The target is a DUF3081 family protein from Ferrimonas, possibly a single domain of it.

Target sequence: MKNRLDVRMALRICDKTTRYGEKAGESYHLHGVTVEPLVDGYSVAVQDAQSKLLLQFHNRYQLDSEDEQAMTQFLQRLEWIDQHY

Starting nanobody, numbered sequentially along the chain: EVQLQESGGGLVQAGGSLRLSCAASGRTISILLMGWFRQAPGKEREFVAEILWSVGNTYYADSVKGRFTISRDNAKNTVYLQMNSLKPEDTAVYYCAADTSDRPDYGYWGQGTQVTVSS

In silico complex, binder last:
């Protein structure tokens, strides 16, 4: 879904979650969001229980969610982290 | 403000190797991506490689894949470019650049370091 995600915010979420979150294995957890670098060395998964953002370089991403409400809640959760951290 | 300083450039024979370094200073907490770019005489500046500062994921231009490796040392605020199997067409000024919260899309640049690959 182009234009639903602010890619710059997603980069800030990766930074804030790894800086302020709790590390578990290769994952970082902050306020219900998980950031995990994938084994391909290229992609980063940013997700909550119902939505998954696969963040890549050069504004490329894939965003999947159980439904529209889940997607809206996911994006709001990312915005909240961005504003408060 | 972020300041970037490249080092490690020089003259090298084709097939050789060279390691570039880029030290970042100032407000380094704002860095989201670090990258290397290059510009050969008479050509436009081109992307070489970049690294996501938070988790270390990387991306490369096709022309350097398998020969160049970007890496980082967060404790030293430094990014590296290991250049192997160098070719004369790799001759260029190499620039370190930072993509930051306050100046997105690579808003900070170093002054460049010359790499010359002779046959």
């Amino acid at each position: 879904m182009k234009n639903r995600l602010d890619v710059r915010m997603a980069l800030r979420i990766c930074d804030k979650t790894t800086r302020y979150g709790e590390k578990a294995g290769e994952s970082y957890h902050l306020h219900g969001v998980t950031v995990e670098p994938l084994v391909d060395g290229y992609s980063v998964a940013v997700q909550d229980a119902q939505s998954k953002l696969l963040l890549q370089f050069h504004n490329r991403y894939q965003l999947d969610s159980e439904d529209e409400q889940a997607m809206t809640q996911f994006l709001q959760r990312l915005e909240w982290i961005d504003q408060h951290y | 403000e972020v300041q970037l300083q490249e080092s490690g450039g020089g003259l090298v024979q084709a097939g050789g190797s060279l390691r570039l370094s880029c030290a970042a200073s100032g407000r380094t907490i704002s860095i989201l991506l670090m990258g290397w770019f290059r510009q050969a005489p008479g050509k436009e500046r081109e992307f070489v490689a970049e690294i996501l500062w938070s988790v270390g994921n990387t991306y490369y231009a096709d022309s350097v894949k398998g020969r160049f490796t970007i890496s980082r040392d967060n404790a030293k605020n430094t990014v590296y470019l290991q250049m192997n199997s160098l070719k004369p067409e790799d001759t260029a000024v190499y620039y370190c650049a930072a993509d930051t919260s306050d100046r997105p899309d690579y808003g900070y640049w170093g002054q460049g370091t010359q790499v010359t690959v002779s046959s």

Every structure and effect described here comes from computational prediction, and none has been measured in a binding experiment.

## Variant 1: T100D and D105A

This pair of CDR3 mutations is predicted to be very harmful. In the starting nanobody, T100 makes a backbone hydrogen bond to target R8, which D105 only grazes. Moving an acid closer to that arginine looks sensible, but the variant has no reliable modelled pose, so contacts cannot explain the result.

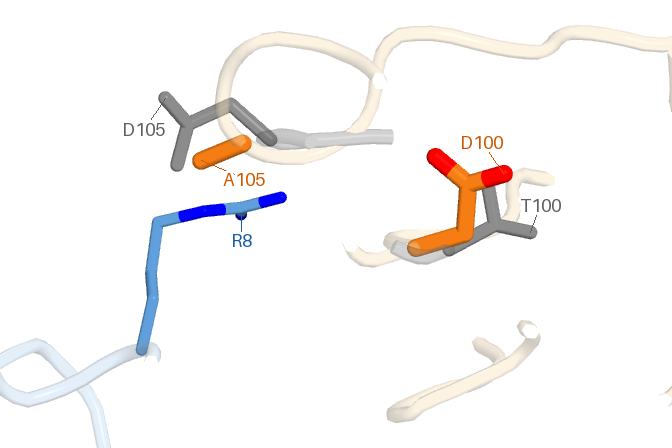
T100D and D105A near target R8, with old side chains in gray, new ones in orange and target residues in blue. Each close-up shows one of several predicted models, with close polar atoms joined by dashes; the text counts only contacts that most of the models share.

## Variant 2: I29M and N57R

Together, I29M in CDR1 and N57R in CDR2 are predicted to diminish binding sharply. Binder I29 rests against target R19. Binder N57 nestles among target G41, Y42, V44 and F57 and hydrogen bonds to the S43 backbone. A long, charged arginine may not fit there, though the new complex is too uncertain to tell.

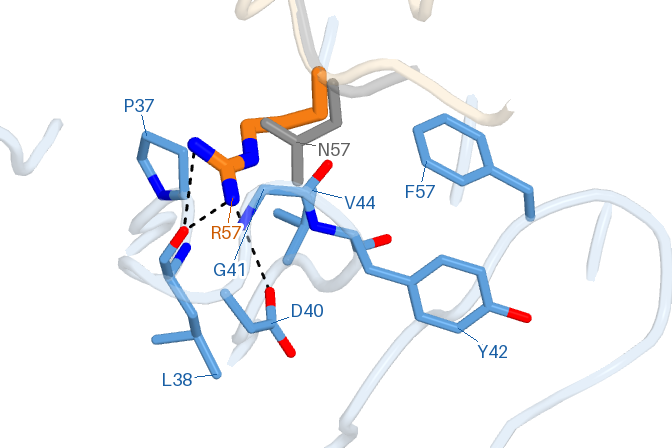
N57R among target P37, G41, Y42, V44 and F57.

## Variant 3: L52V and N57M

These CDR2 mutations are predicted to be harmful. The shorter V52 touches target L11 instead of F57. Binder M57 lies against target Y42, S43 and Q56, without asparagine's hydrogen bond or its contact with F57.

Binder V55 gains target V44, but I29 loses target R19, and binder L33 and E50 both leave target F57. Stripping partners from that aromatic ring is a plausible cost.

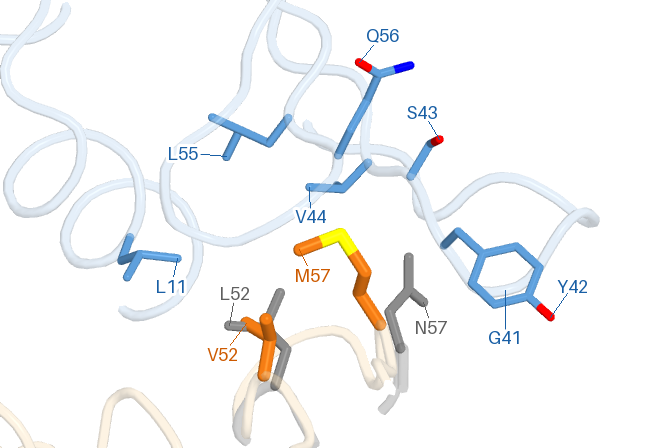
N57M and L52V with target L11, Y42, S43 and Q56.

## Variant 4: E50R and N57T

A large drop in binding is predicted for E50R with N57T. Binder E50 normally touches target F57 and hydrogen bonds to H58. Arginine reverses its charge, while threonine puts a branched side chain at binder position 57. With no dependable pose, the two effects cannot be separated.

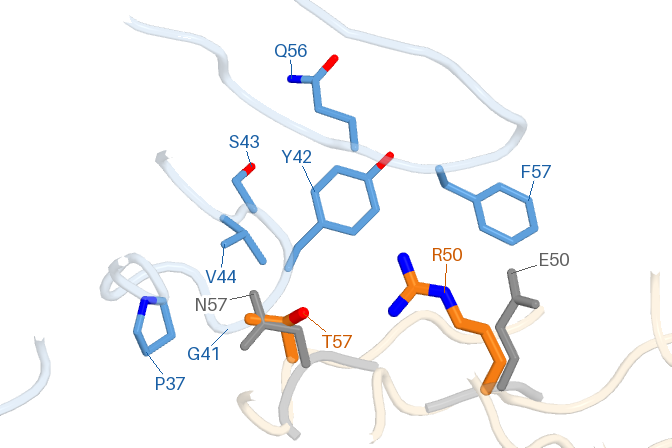
N57T and E50R near target Y42, S43, V44 and F57.

## Variant 5: N57W and P104D

N57W with the CDR3 mutation P104D is predicted to be very harmful. Binder P104 only brushes target R8, whereas N57 is closely surrounded by target residues. That makes the bulky tryptophan the likelier culprit, although the complex is not modelled with confidence.

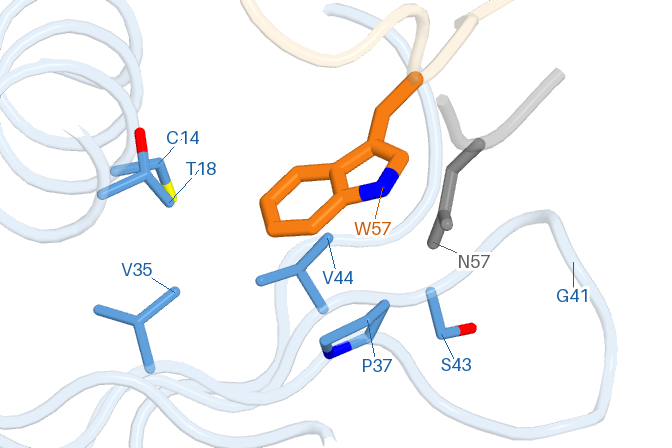
N57W near target V35, P37, G41, S43 and V44.

## Variant 6: I29F and D105G

This combination is predicted to diminish binding. Binder F29 makes a backbone hydrogen bond to target R19 in place of isoleucine's packing, so the added ring finds no evident use. Binder G105 stays as marginal to target R8 as aspartate was. Glycine may loosen CDR3, but the contacts offer no clear cause.

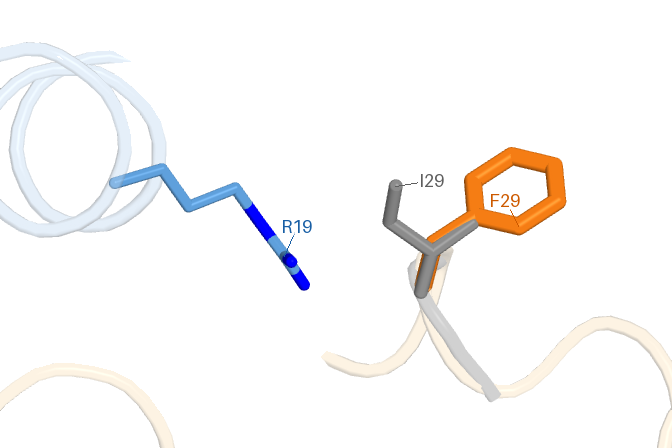
I29F beside target R19.

## Variant 7: S54P and P104S

Predicted binding is greatly diminished by S54P in CDR2 with P104S in CDR3. Binder S54 sits against C14 and D15 on the target helix, and proline keeps both while adding T18. Binder S104 settles against target R8, and binder F47 and E50 pack against target H58.

Against those gains, binder I29 loses target R19 and E50 loses target F57. Moving a proline from one loop to another may distort both, which extra contacts need not repay.

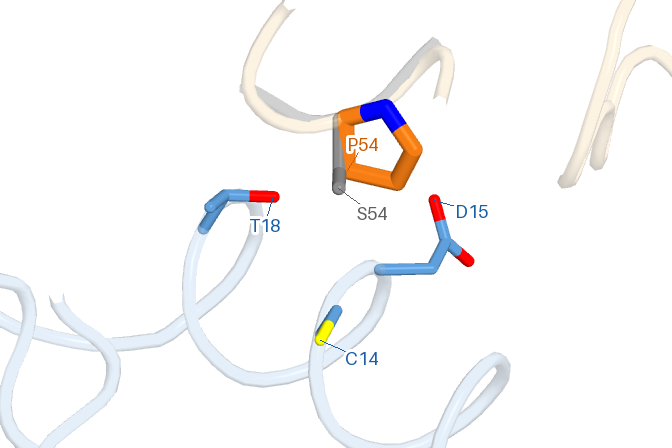
S54P against target C14, D15 and T18.

## Variant 8: N57W and T58Q

These neighboring mutations are predicted to be very harmful, and no trustworthy pose emerges. Binder T58 bonds to target G41 backbone to backbone, which glutamine could do in principle. Tryptophan at binder position 57 has now fared badly with two different partners, strengthening the suspicion that it is too large.

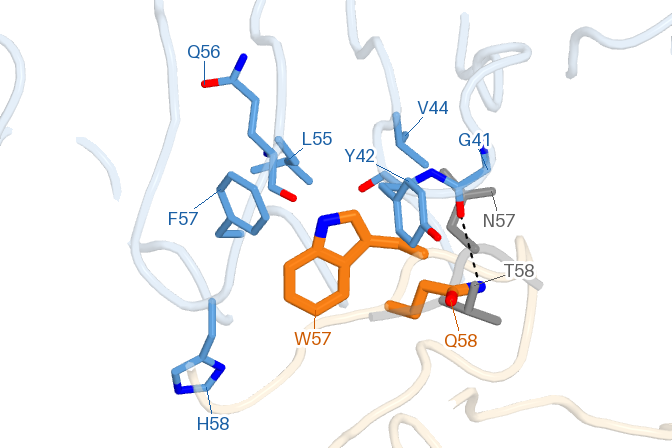
N57W and T58Q near target G41, Y42, V44, F57 and H58.

## Variant 9: I29M and Y59T

The pair is predicted to diminish binding severely. Binder M29 still rests on target R19. In CDR2, however, Y59 spans target Y42, F57 and H58, and threonine reaches only F57. Binder L33, E50 and L52 all lose that ring too, suggesting that the cluster around it has come loose.

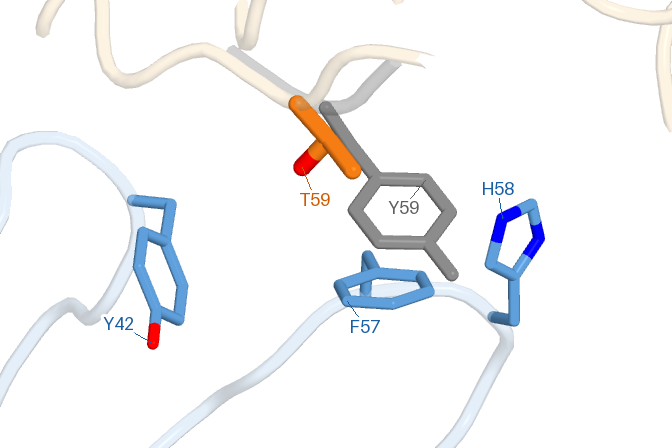
Y59T beside target Y42, F57 and H58.

## Variant 10: L52V and D105G

L52V with D105G is predicted to be very harmful, leaving the pose unresolved. Binder L52 normally reaches target F57, and valine may be too short, as variant 3 suggested. D105 has little direct contact to lose, although it could help shape CDR3.

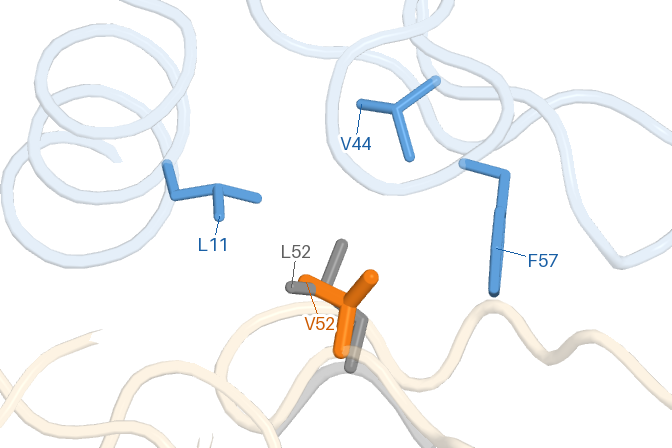
L52V near target L11, V44 and F57.

## Variant 11: N57S and T58M

This CDR2 pair is predicted to boost binding. Binder S57 keeps target Y42 and F57 but gives up G41, V44 and the hydrogen bond to S43. Binder M58 preserves the backbone bond to target G41.

Meanwhile, binder V55 gains target Y28 and V44. The smaller serine may let the loop settle so that valine reaches this hydrophobic surface, though methionine could also contribute. Both mutations are kept, and this becomes the working design.

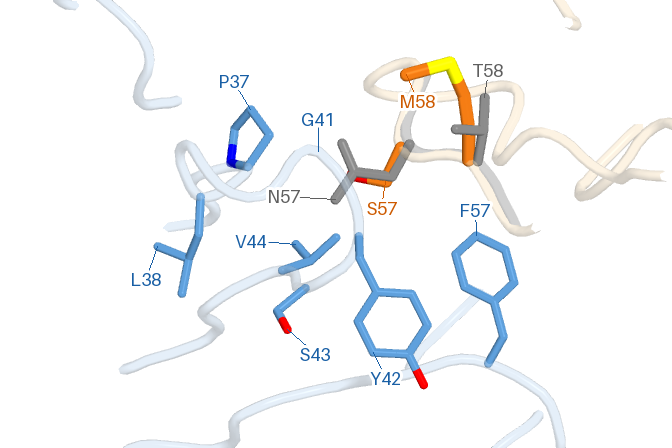
N57S and T58M beside target G41, Y42, V44 and F57.

## Variant 12: L32Y and D105A

Added to the working design, these mutations are predicted to be harmful. In CDR1, L32 lies along target L11, R12 and D15. Tyrosine keeps those contacts and adds R8, but binder I29 loses target R19, perhaps because the larger ring displaces the loop. Binder A105 remains at the fringe of target R8.

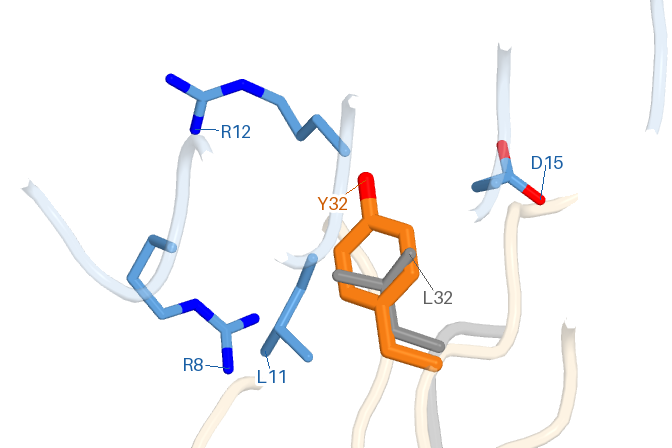
L32Y against target R8, L11, R12 and D15.

## Variant 13: L32I and L52K

Here the mutations are predicted to diminish binding drastically, and the nanobody cannot be placed reliably. Lysine brings a charge to where binder L52 met the nonpolar ring of target F57. Isoleucine branches closer to the backbone than L32 and may fit the target helix less well.

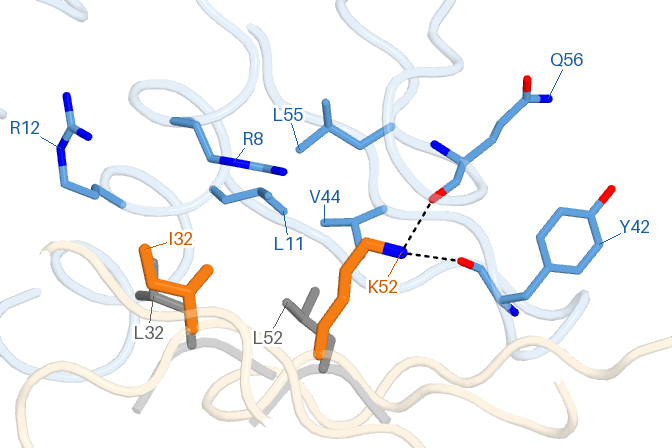
L52K and L32I near target L11, R12, Y42 and V44.

## Variant 14: E50L and M58E

E50L with M58E is predicted to be very harmful. Leucine cannot make binder E50's hydrogen bond to target H58, and glutamate adds a charge at the residue whose backbone pairs with target G41. The resulting pose is too uncertain to show which matters.

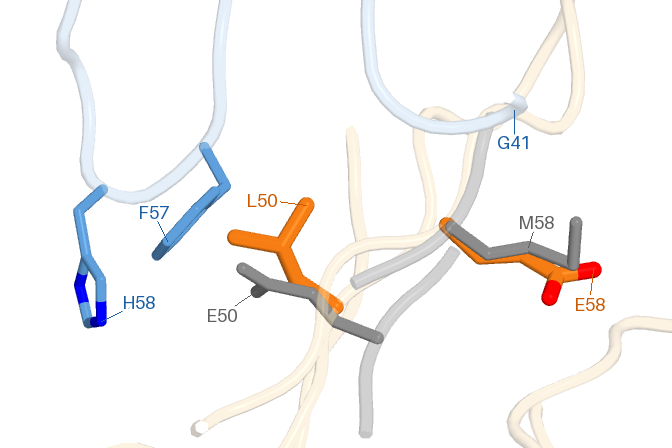
E50L and M58E near target G41, F57 and H58.

## Variant 15: I29V and Y59D

These mutations are predicted to be helpful. Binder V29 has no steady target contact, giving up the packing and backbone hydrogen bond that I29 has with target R19 in the working design. Binder D59 still touches target Y42 and F57 and now hydrogen bonds to H58, while binder E50 loses its bond to that histidine.

Aspartate may be a better placed partner for target H58, supplying a bond that threonine did not make in variant 9. Its effect is not isolated from valine's, and both join the working design.

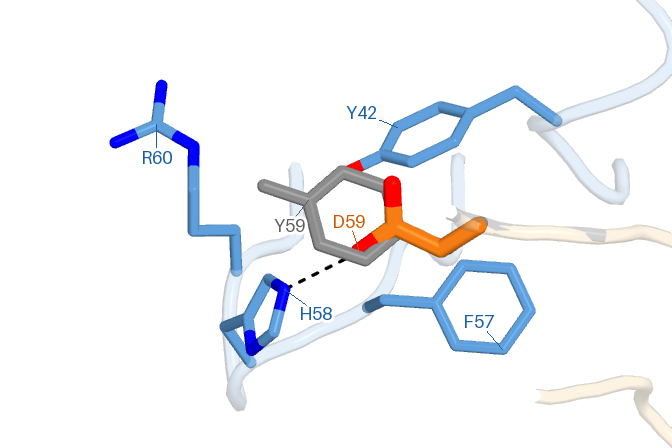
Y59D with target Y42, F57, H58 and R60.

## Variant 16: E50I and P104Y

This pair is predicted to be harmless, leaving binding about the same. Binder I50 retains contact with target F57, and with D59 now bonding to target H58, glutamate may be dispensable. Binder Y104 leans on target R8 and hydrogen bonds to R12, while binder L33 gains target L11 and F47 gains target H58. The additions bring no net benefit, so neither mutation is kept.

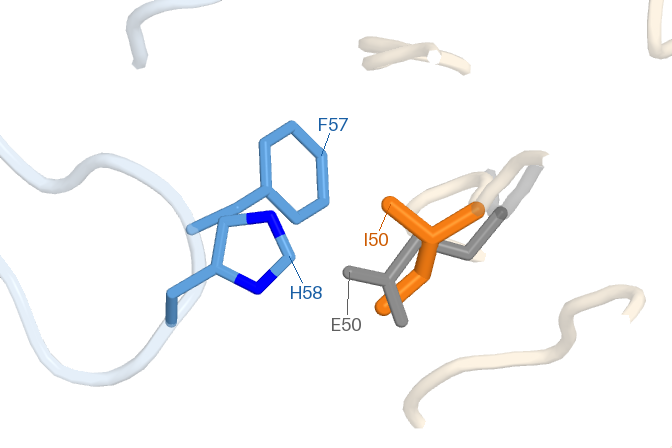
E50I beside target F57 and H58.

## Variant 17: S54L and D105S

A steep loss of binding is predicted for S54L with D105S. In the working design, binder S54 fits against target C14 and T18, whereas leucine shifts to T18 and R19. Binder V55 gains target C14 but loses Y28, and binder L32 loses target L11. The larger side chain probably pushes CDR2 out of position. Binder S105 hardly meets target R8, much like the aspartate it replaces.

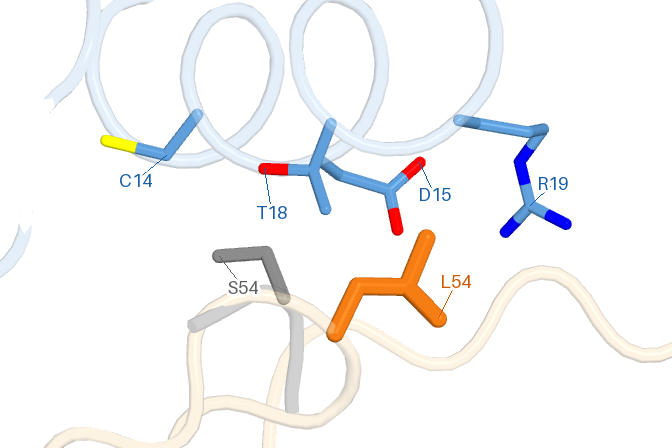
S54L near target C14, D15, T18 and R19.

## Variant 18: L32P and D59T

These mutations are predicted to be very harmful, with no credible pose. Proline constrains the CDR1 backbone and removes the leucine that lies along target L11, R12 and D15. Threonine removes the binder carboxylate that bonds to target H58. Either could account for the loss.

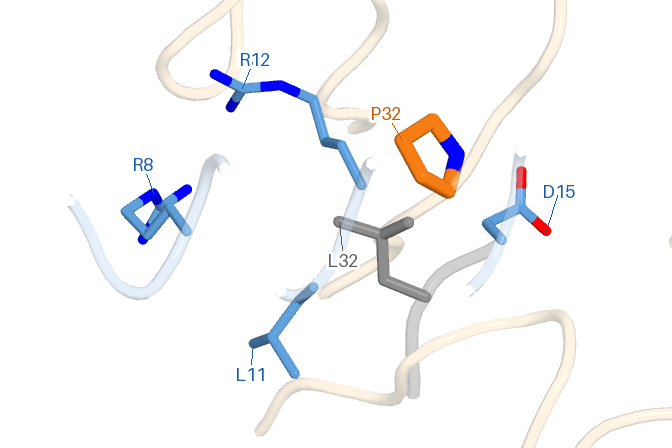
L32P near target R8, L11, R12 and D15.

## Variant 19: S57H and P104Y

S57H with P104Y is predicted to diminish binding strongly. Binder H57 touches target P37, G41, Y42, S43 and V44 and hydrogen bonds to the L38 and S43 backbones. Binder Y104 only skims target R8, though R103 gains a backbone bond to it and L33 gains target L11.

Yet binder positions 33, 50 and 57 all lose target F57, and V55 loses target V44. Since P104Y was tolerated in variant 16, histidine is the likelier cause, apparently making its own contacts at its neighbors' expense.

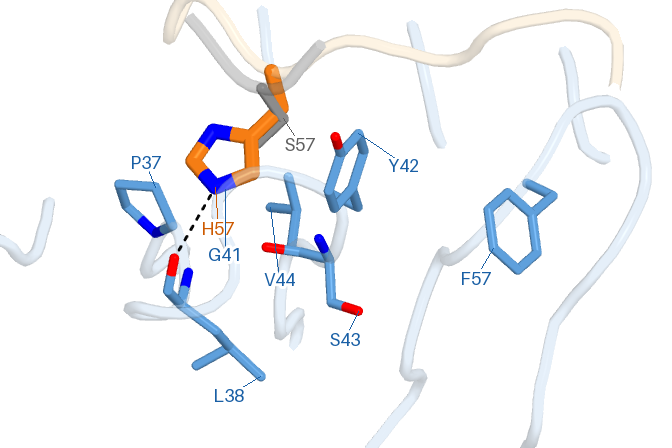
S57H among target P37, L38, G41, Y42, S43 and V44.

## The final design

The best design is variant 15, carrying I29V, N57S, T58M and Y59D. Its interface is modelled with confidence, and it is predicted to bind far better than the starting nanobody.

Final sequence: EVQLQESGGGLVQAGGSLRLSCAASGRTVSILLMGWFRQAPGKEREFVAEILWSVGSMDYADSVKGRFTISRDNAKNTVYLQMNSLKPEDTAVYYCAADTSDRPDYGYWGQGTQVTVSS

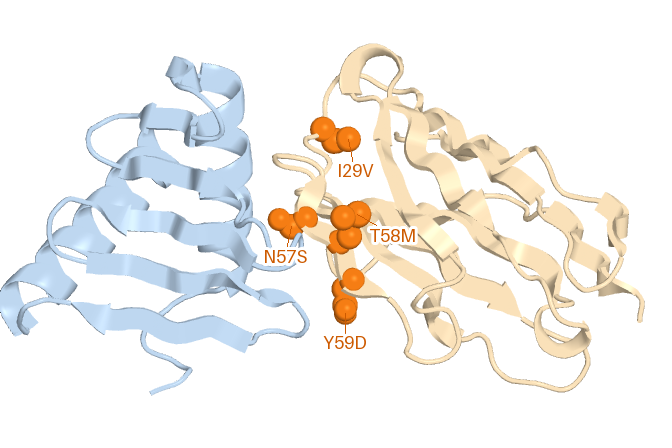
The final complex, with the target in pale blue, the binder in pale orange and side chains that differ from the start as orange spheres.

## What the target wants

The predictions favor a binder that surrounds target F57, here with L33, E50, L52, S57 and D59. Leucine looks best at binder position 52, while position 50 can accept isoleucine, at least alongside D59 and Y104. Aspartate at 59 supplies a hydrogen bond to target H58.

CDR2 is favored when compact, with serines at 54 and 57, V55 against target Y28, P37 and V44, and the backbone of residue 58 paired with target G41. Along the target helix, the model places binder L32 against L11, R12 and D15, with binder S30 hydrogen bonding to D15. Target R8 is held by a salt bridge from binder D99 and a backbone bond from T100. Contact with target R19 appears optional.

The predictions disfavor bulky residues at binder position 57, leucine or proline at 54, threonine at 59, and replacing L32 or L52. Mutations at 105 appear only in poorer variants, so aspartate is the safer choice there. Because all mutations came in pairs, these preferences are inferences. Above all, avoid adding contacts at the cost of the packing around target F57 and V44.